Designing a minibinder against phosphoribosylformylglycinamidine synthase I

The target, phosphoribosylformylglycinamidine synthase I from Alphaproteobacteria: MAAHSPVMREVRAAAERGVPILGVCNGFQILVEAHLLPGALLRNAALKFSCKRVTLKVETSNSPFLRRYNAGEQIVIPSAHGEGNYFAAPDVVKQLEDDDRVAFRYAHSHNGSVKDIAGILSANRRVLGMMPHPEDAIEELTGGTDGKRLFESIVEAVAQ

The starting binder, 64 residues long: MTLEEYVARHRRFFRELGPRSVTVDPDDDGALRLRRDDDSVIDIYPLPSPPEPDDFIIVFRPPR

Predicted structure:
């Protein structure tokens, strides 16, 4: 089912005002389709609902979403099998890397995402798209707390 | 996952990040609006597309 047009009008209006936006998994794909983030995602629907932990490398802390992380740090986030593969033309990837807009890479990737990219930032660094689910890593007993810092970062940044 | 389950999960989740109270306001577009004690607003747009109903876009609006 496609996203509602009124929903995307609200999301685009928020982005134009500099309001921070997070797209997780299919949300990342929709942000790309709406041209709020560059590139493309191909979804593989075959292995939904398998919980798997993935290790990500944090590539930058320069974003309201990432201020509680250290660049180079590895974090463990739950992810579903069959995650979409991120693709972009080589010049788009180079631009993302040159502008420090790769937020996360898979540390041990085999899913085919270009340069192991797992998450990227918009040019103003206030739109974040990522494939793993940080909201599933907020409690020690369920998925660990490595995703919690993402939400702590952004709610603190918005309050200032 | 149902909308009610989304509400319960996200309310607990955001309560643990800061102020203890989170209110949920109805929205005619099916979005979930969580208003925090500091008047910031978190709008959650659930994406009911296969294969996973808990994929979403979240908008973090600053206080007025």

The site centres on a target strand, I21 to V24, and the surrounding helices and loops. The binder's fourth strand pairs with it through backbone hydrogen bonds from positions 56, 58 and 60, while the binder's first helix lies against target E135, I138 and F151. All structures and outcomes here are computed, and none has been tested by experiment. Each variant is built on and compared with the working design, the best so far.

Problem. Determine whether predicted binding rises after three changes in the fourth strand: F to L at position 56, I to E at 58 and V to I at 59.

Solution. No, it falls sharply. The original side chains touch target V24 and E135, L22, and I21, respectively, but the variant cannot be placed reliably on the target. A charge beside greasy L22 is a plausible cause, though no single change can be blamed.

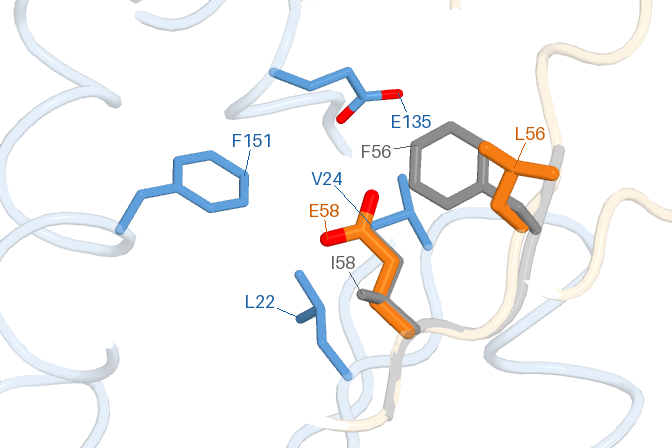
F to L at 56 and I to E at 58 near target L22, V24, E135 and F151, with old side chains gray, new ones orange and target residues blue. Here and below, any dashes link polar atoms that lie close in one sampled model; the description keeps to bonds found in a majority of the models.

Problem. Is the variant with I to V at position 57, in the same strand, a poorer predicted binder than the working design?

Solution. No, it is a better one. Valine keeps target V11 and G27 while giving up I30 and L31. Elsewhere, binder E16 reaches target K148, and binder S49 loses its hydrogen bond to target N26. Perhaps the smaller side chain lets the strand settle more comfortably. This variant becomes the working design.

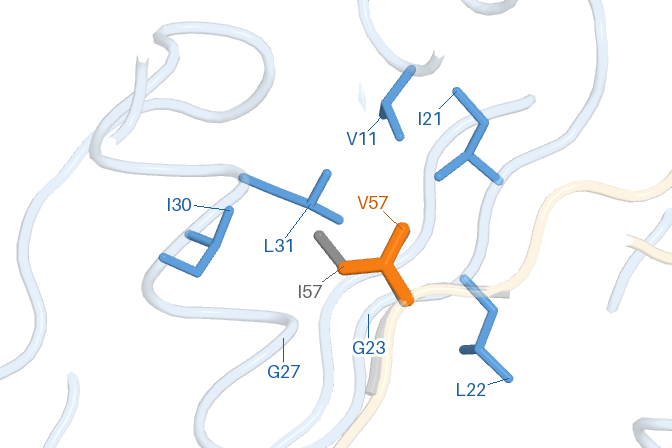
I to V at 57, with target V11, G27, I30 and L31.

Problem. Will F to V at position 13, in the first helix, let the binder engage the target more strongly in the model?

Solution. No, less strongly. Phenylalanine rests against target E135 and F151, and valine against I138 and F151. A small branched side chain probably covers this patch less well, and it is less suited to a helix.

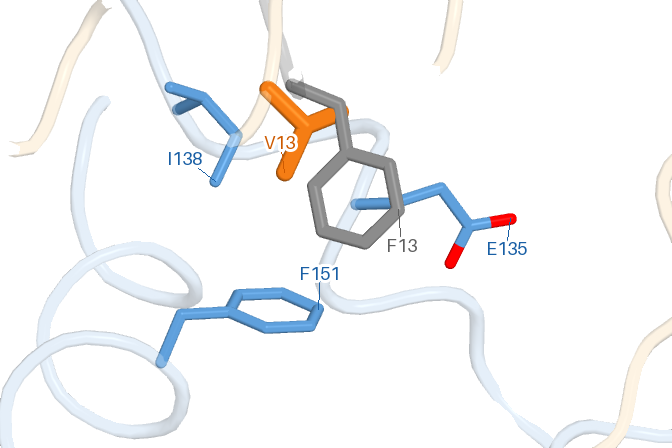
F to V at 13, with target E135, I138 and F151.

Problem. Claim: V to E at position 59 gives a better predicted binder. Agree or disagree?

Solution. Disagree; it is predicted to bind far worse. Valine meets target I21 along the paired strands. Glutamate leaves I21, touches target A14 and approaches target E10, apparently trading a hydrophobic contact for repulsion.

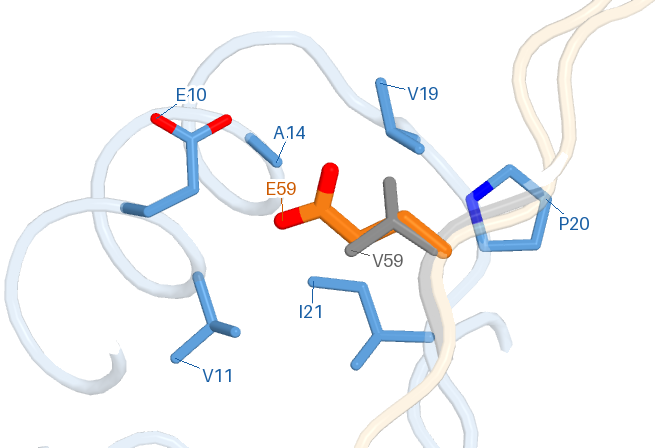
V to E at 59, with target E10, A14 and I21.

Problem. Is V to A at position 57 likely to make the binder stickier?

Solution. No, likely less sticky. Valine sits against target V11 and G27, whereas alanine only grazes V11 and L22. Trimming this far seems to leave the space underfilled.

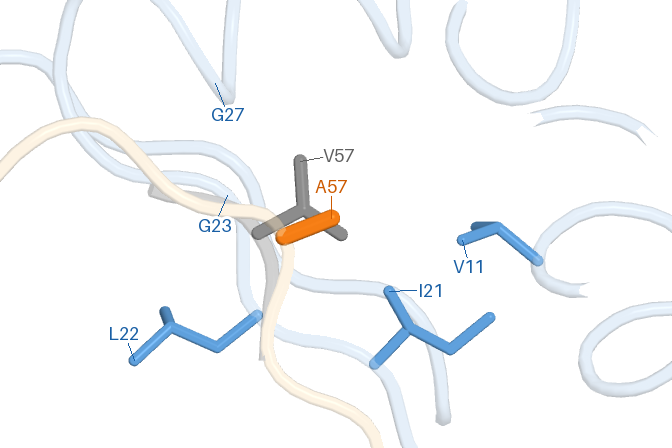
V to A at 57, with target V11, L22 and G27.

Problem. Determine whether predicted binding rises after F to I at position 60, in the fourth strand.

Solution. No, it falls a long way. Isoleucine keeps the backbone bond to target P20, still touches P20, F65 and I154, and adds V158. Binder E16, however, loses its salt bridge to target K148. The local contacts do not explain the drop, though a flat ring may fill this hollow better.

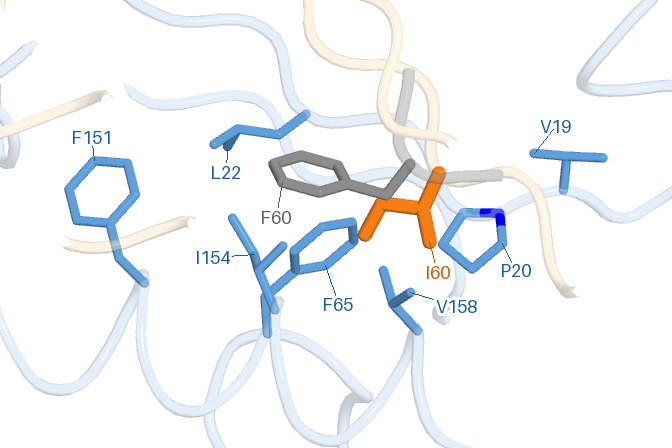
F to I at 60, with target P20, F65, I154 and V158.

Problem. Is the variant with D to N at position 28, in a loop, a poorer predicted binder?

Solution. No, an equivalent one. Aspartate lies near the like charge of target E10, and neutral asparagine hardly meets it. That repulsion seems to cost little, and the working design stays.

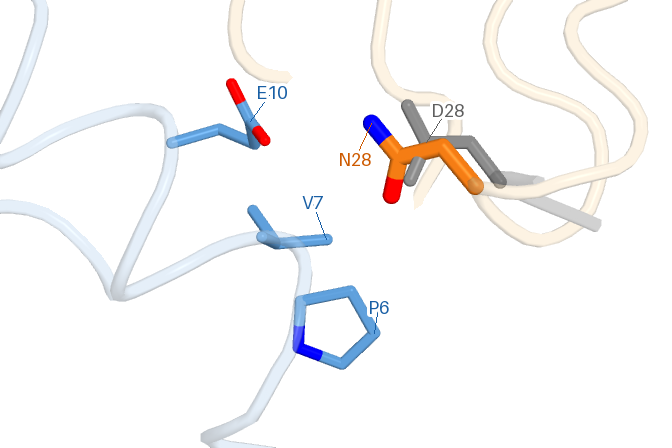
D to N at 28, with target P6, V7 and E10.

Problem. Will R to P at position 61, at the end of the fourth strand, strengthen modelled engagement?

Solution. No, it is about as strong. Arginine only brushes target A14 and V19. Proline gains target V158, while binder R36 loses target V155. The strand's end appears tolerant, but the change is not kept.

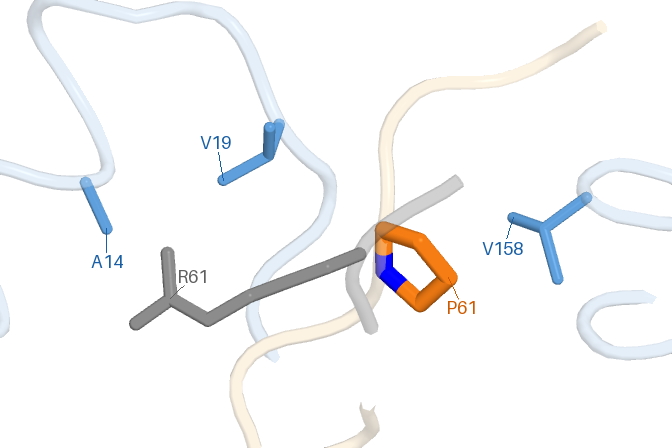
R to P at 61, with target A14, V19 and V158.

Problem. Claim: D to P at position 29, P to M at 53 and F to Y at 56 together give a better predicted binder. Agree or disagree?

Solution. Agree, it is predicted to bind better. Loop positions 29 and 53 make no lasting target contact before or after. Tyrosine keeps phenylalanine's contacts with target V24 and E135, including the backbone bond to V24, and adds L22 and a hydrogen bond to E135. A ring with a polar tip suits such a mixed surface, although its share of the gain is not isolated. All three changes are carried forward.

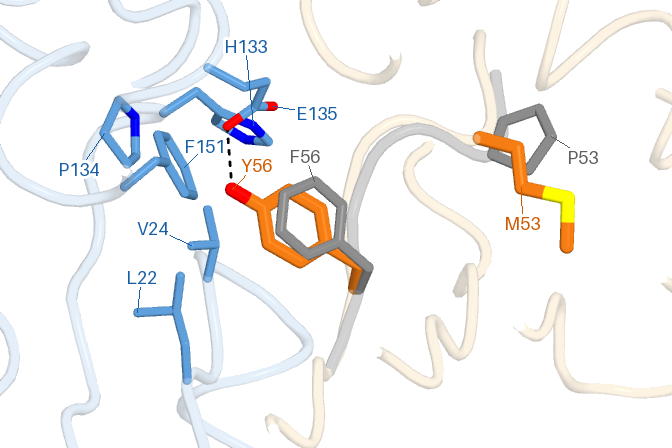
F to Y at 56 and P to M at 53, with target L22, V24, H133 and E135.

Problem. Is D to V at position 43, in the third strand, likely to make the binder stickier?

Solution. Yes, likely stickier. Neither residue holds a contact with the target, so the interface offers no explanation. Valine favors strands and may steady the binder's own sheet. The change joins the working design.

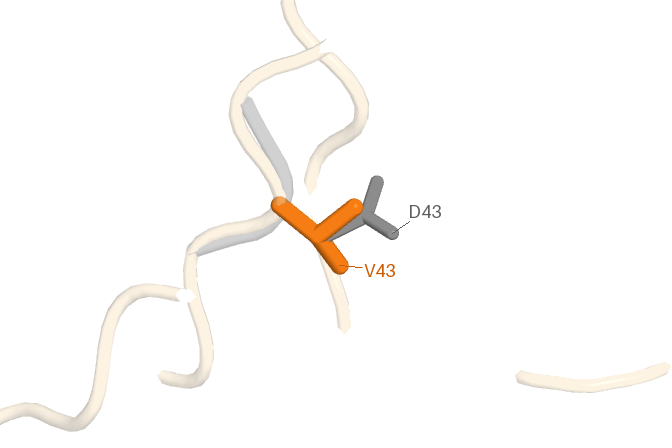
D to V at 43, with no target residue close enough to be drawn.

Problem. Determine whether predicted binding rises after F to V at position 13 in this updated working design.

Solution. No, it falls. Phenylalanine now touches target E135, I138 and F151. Valine loses I138, and binder R36 slips from target V155. The details differ from before, but again the larger ring seems to cover the patch better.

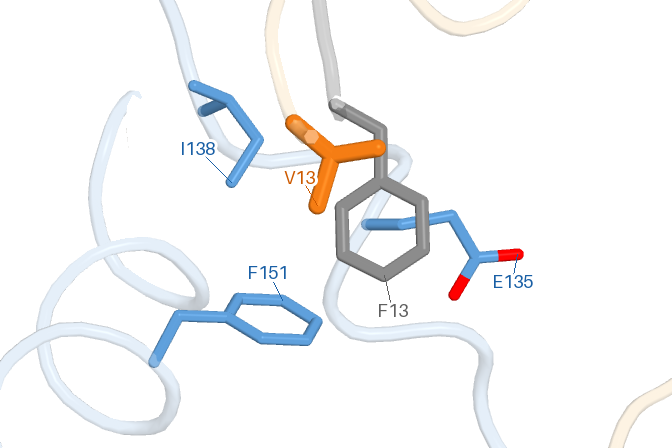
F to V at 13, with target E135, I138 and F151.

Problem. Is the variant with V to A at position 7, R to K at 9 and D to A at 54 a poorer predicted binder?

Solution. No, an equivalent one. Helix positions 7 and 9 have no persistent target contact in either form. In the loop, alanine at 54 loses a backbone hydrogen bond to target H133 and only skims H133 and E135. That bond seems dispensable in this combination. None of the changes is kept.

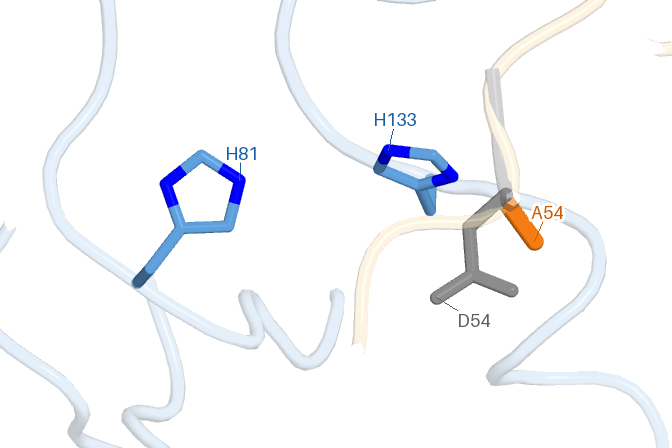
D to A at 54, with target H81 and H133.

Problem. Will F to V at position 13, E to D at 16 and D to A at 54 strengthen modelled engagement?

Solution. No, it is much weaker. Valine retains the ring's target neighbors, and alanine again loses the bond to target H133. In the helix, the shorter aspartate keeps the salt bridge to target K148 but no longer nestles against I138 and K148. The drop exceeds that for position 13 alone, so the other changes probably add to it, in unknown shares.

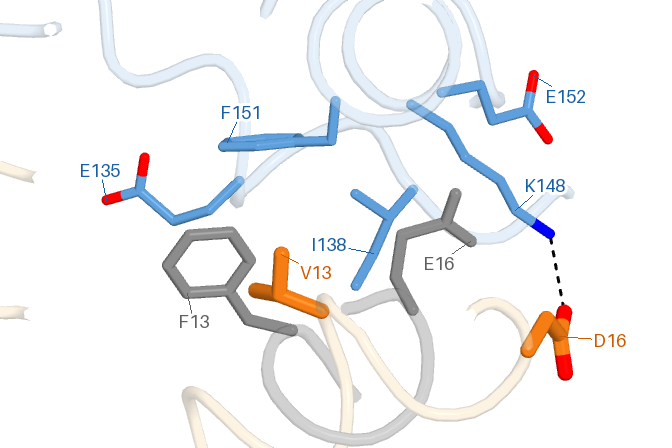
F to V at 13 and E to D at 16, with target E135, I138, K148 and F151.

Problem. Claim: L to I at position 47, in the third strand, gives a better predicted binder. Agree or disagree?

Solution. Disagree; the prediction is about equal. Both side chains lean on target N26, and their similar size and greasiness probably make them interchangeable. Leucine stays.

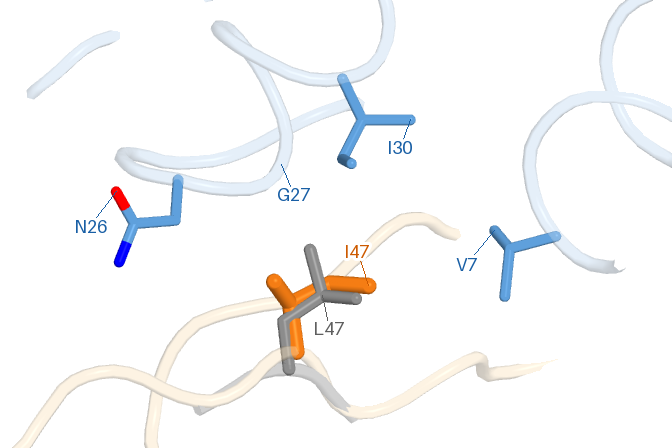
L to I at 47, with target N26, G27 and I30.

Problem. Is R to I at position 61 likely to make the binder stickier?

Solution. No, likely unchanged. Arginine now forms a salt bridge with target E10 but also lies near positive target R17. Isoleucine gives up both and scarcely reaches target V19 and V158. The attraction and repulsion may roughly cancel, and arginine stays.

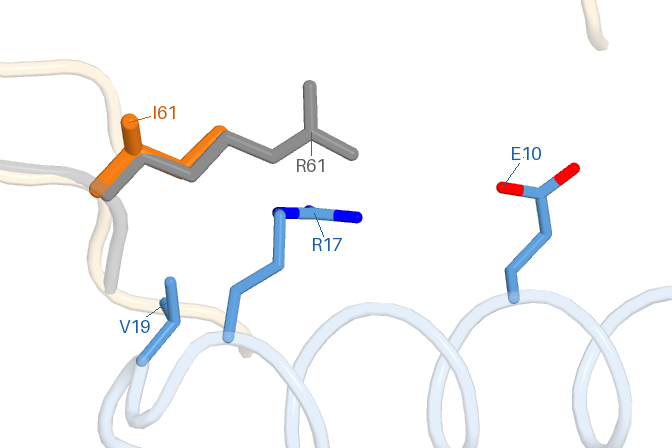
R to I at 61, with target E10, R17 and V19.

Problem. Determine whether predicted binding rises after R to K at position 9 alone.

Solution. No, it stays flat. Binder R9 pairs with target D136 in the starting design, but here neither arginine nor lysine keeps a target contact. Swapping one free positive charge for another seems immaterial, and arginine remains.

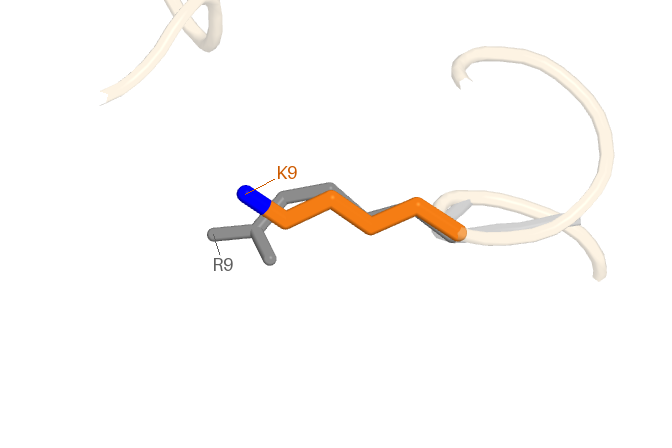
R to K at 9, with no target residue near enough to appear.

Problem. Is the variant with R to W at position 36, in the second strand, a poorer predicted binder?

Solution. Yes, a far poorer one. Both residues touch target V155, but binder E16 loses its close fit against target K148, and binder P48 loses its backbone bond to target N26. The bulky ring may shift the binder where flexible arginine can adapt.

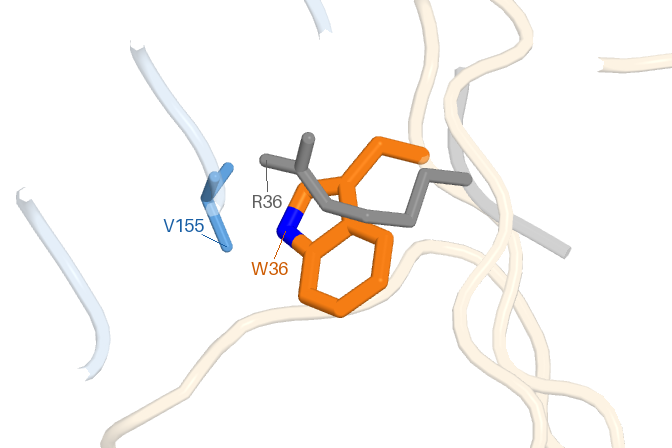
R to W at 36, with target V155.

Problem. Will V to Y at position 57 let the binder engage the target more strongly in the model?

Solution. No, far less strongly. Valine now fits against target V7, G27 and I30, while the tyrosine variant finds no dependable placement. The ring is probably too big for a space where even isoleucine fares worse than valine.

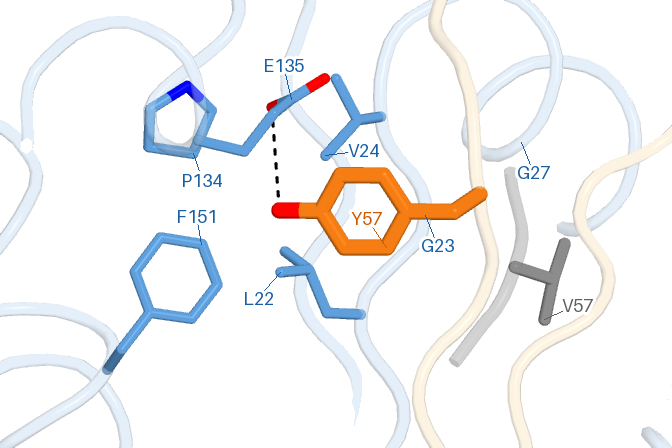
V to Y at 57, with target L22, G23, V24 and G27.

Problem. Claim: L to H at position 47 gives a better predicted binder. Agree or disagree?

Solution. Disagree; it is predicted to bind far worse. Histidine still touches target N26, as leucine does, but binder P48 and D55 lose hydrogen bonds to that residue, and binder D54 loses its bond to target H133. A polar ring may unsettle the neighboring loop in a way that leucine and isoleucine do not.

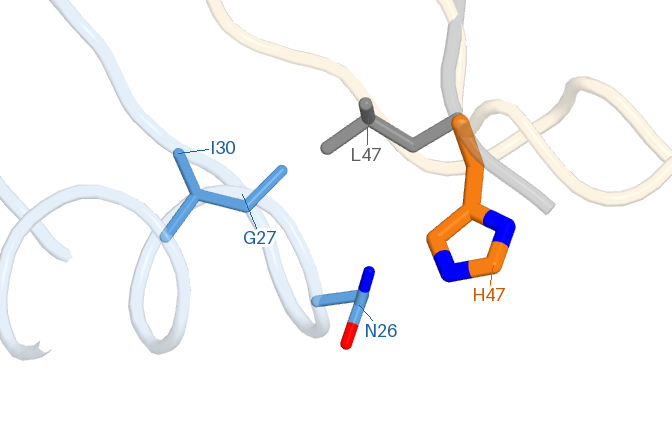
L to H at 47, with target N26, G27 and I30.

The best design overall carries D to P at position 29, D to V at 43, P to M at 53, F to Y at 56 and I to V at 57. It is predicted to bind far better than the start, with a confidently modelled interface.

Its sequence: MTLEEYVARHRRFFRELGPRSVTVDPDDPGALRLRRDDDSVIVIYPLPSPPEMDDYVIVFRPPR

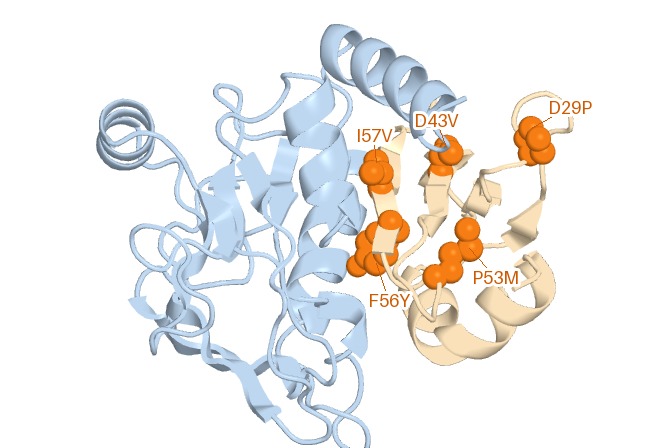
The whole final complex, with the target pale blue, the binder pale orange and side chains that differ from the start as orange spheres.

The predictions favor a binder strand that pairs with target P20, L22 and V24 through positions 60, 58 and 56. Along it they favor valine at 57, hydrophobic valine at 59 against target I21, and phenylalanine at 60 against target F65 and I154. Tyrosine at 56, bonded to target E135, belongs to the best design but is never tested alone.

Around the strand, they favor phenylalanine at 13 over target F151, leucine or isoleucine at 47 beside target N26, flexible arginine at 36, and valine at 43 away from the interface. Glutamate at 16, paired with target K148, is more tentatively worth keeping. Binder positions 9, 28 and 61 tolerate the changes tried. The predictions argue against shrinking or enlarging 57, replacing the rings at 13 and 60 with branched side chains, putting a negative charge at 59, and introducing tryptophan at 36 or histidine at 47.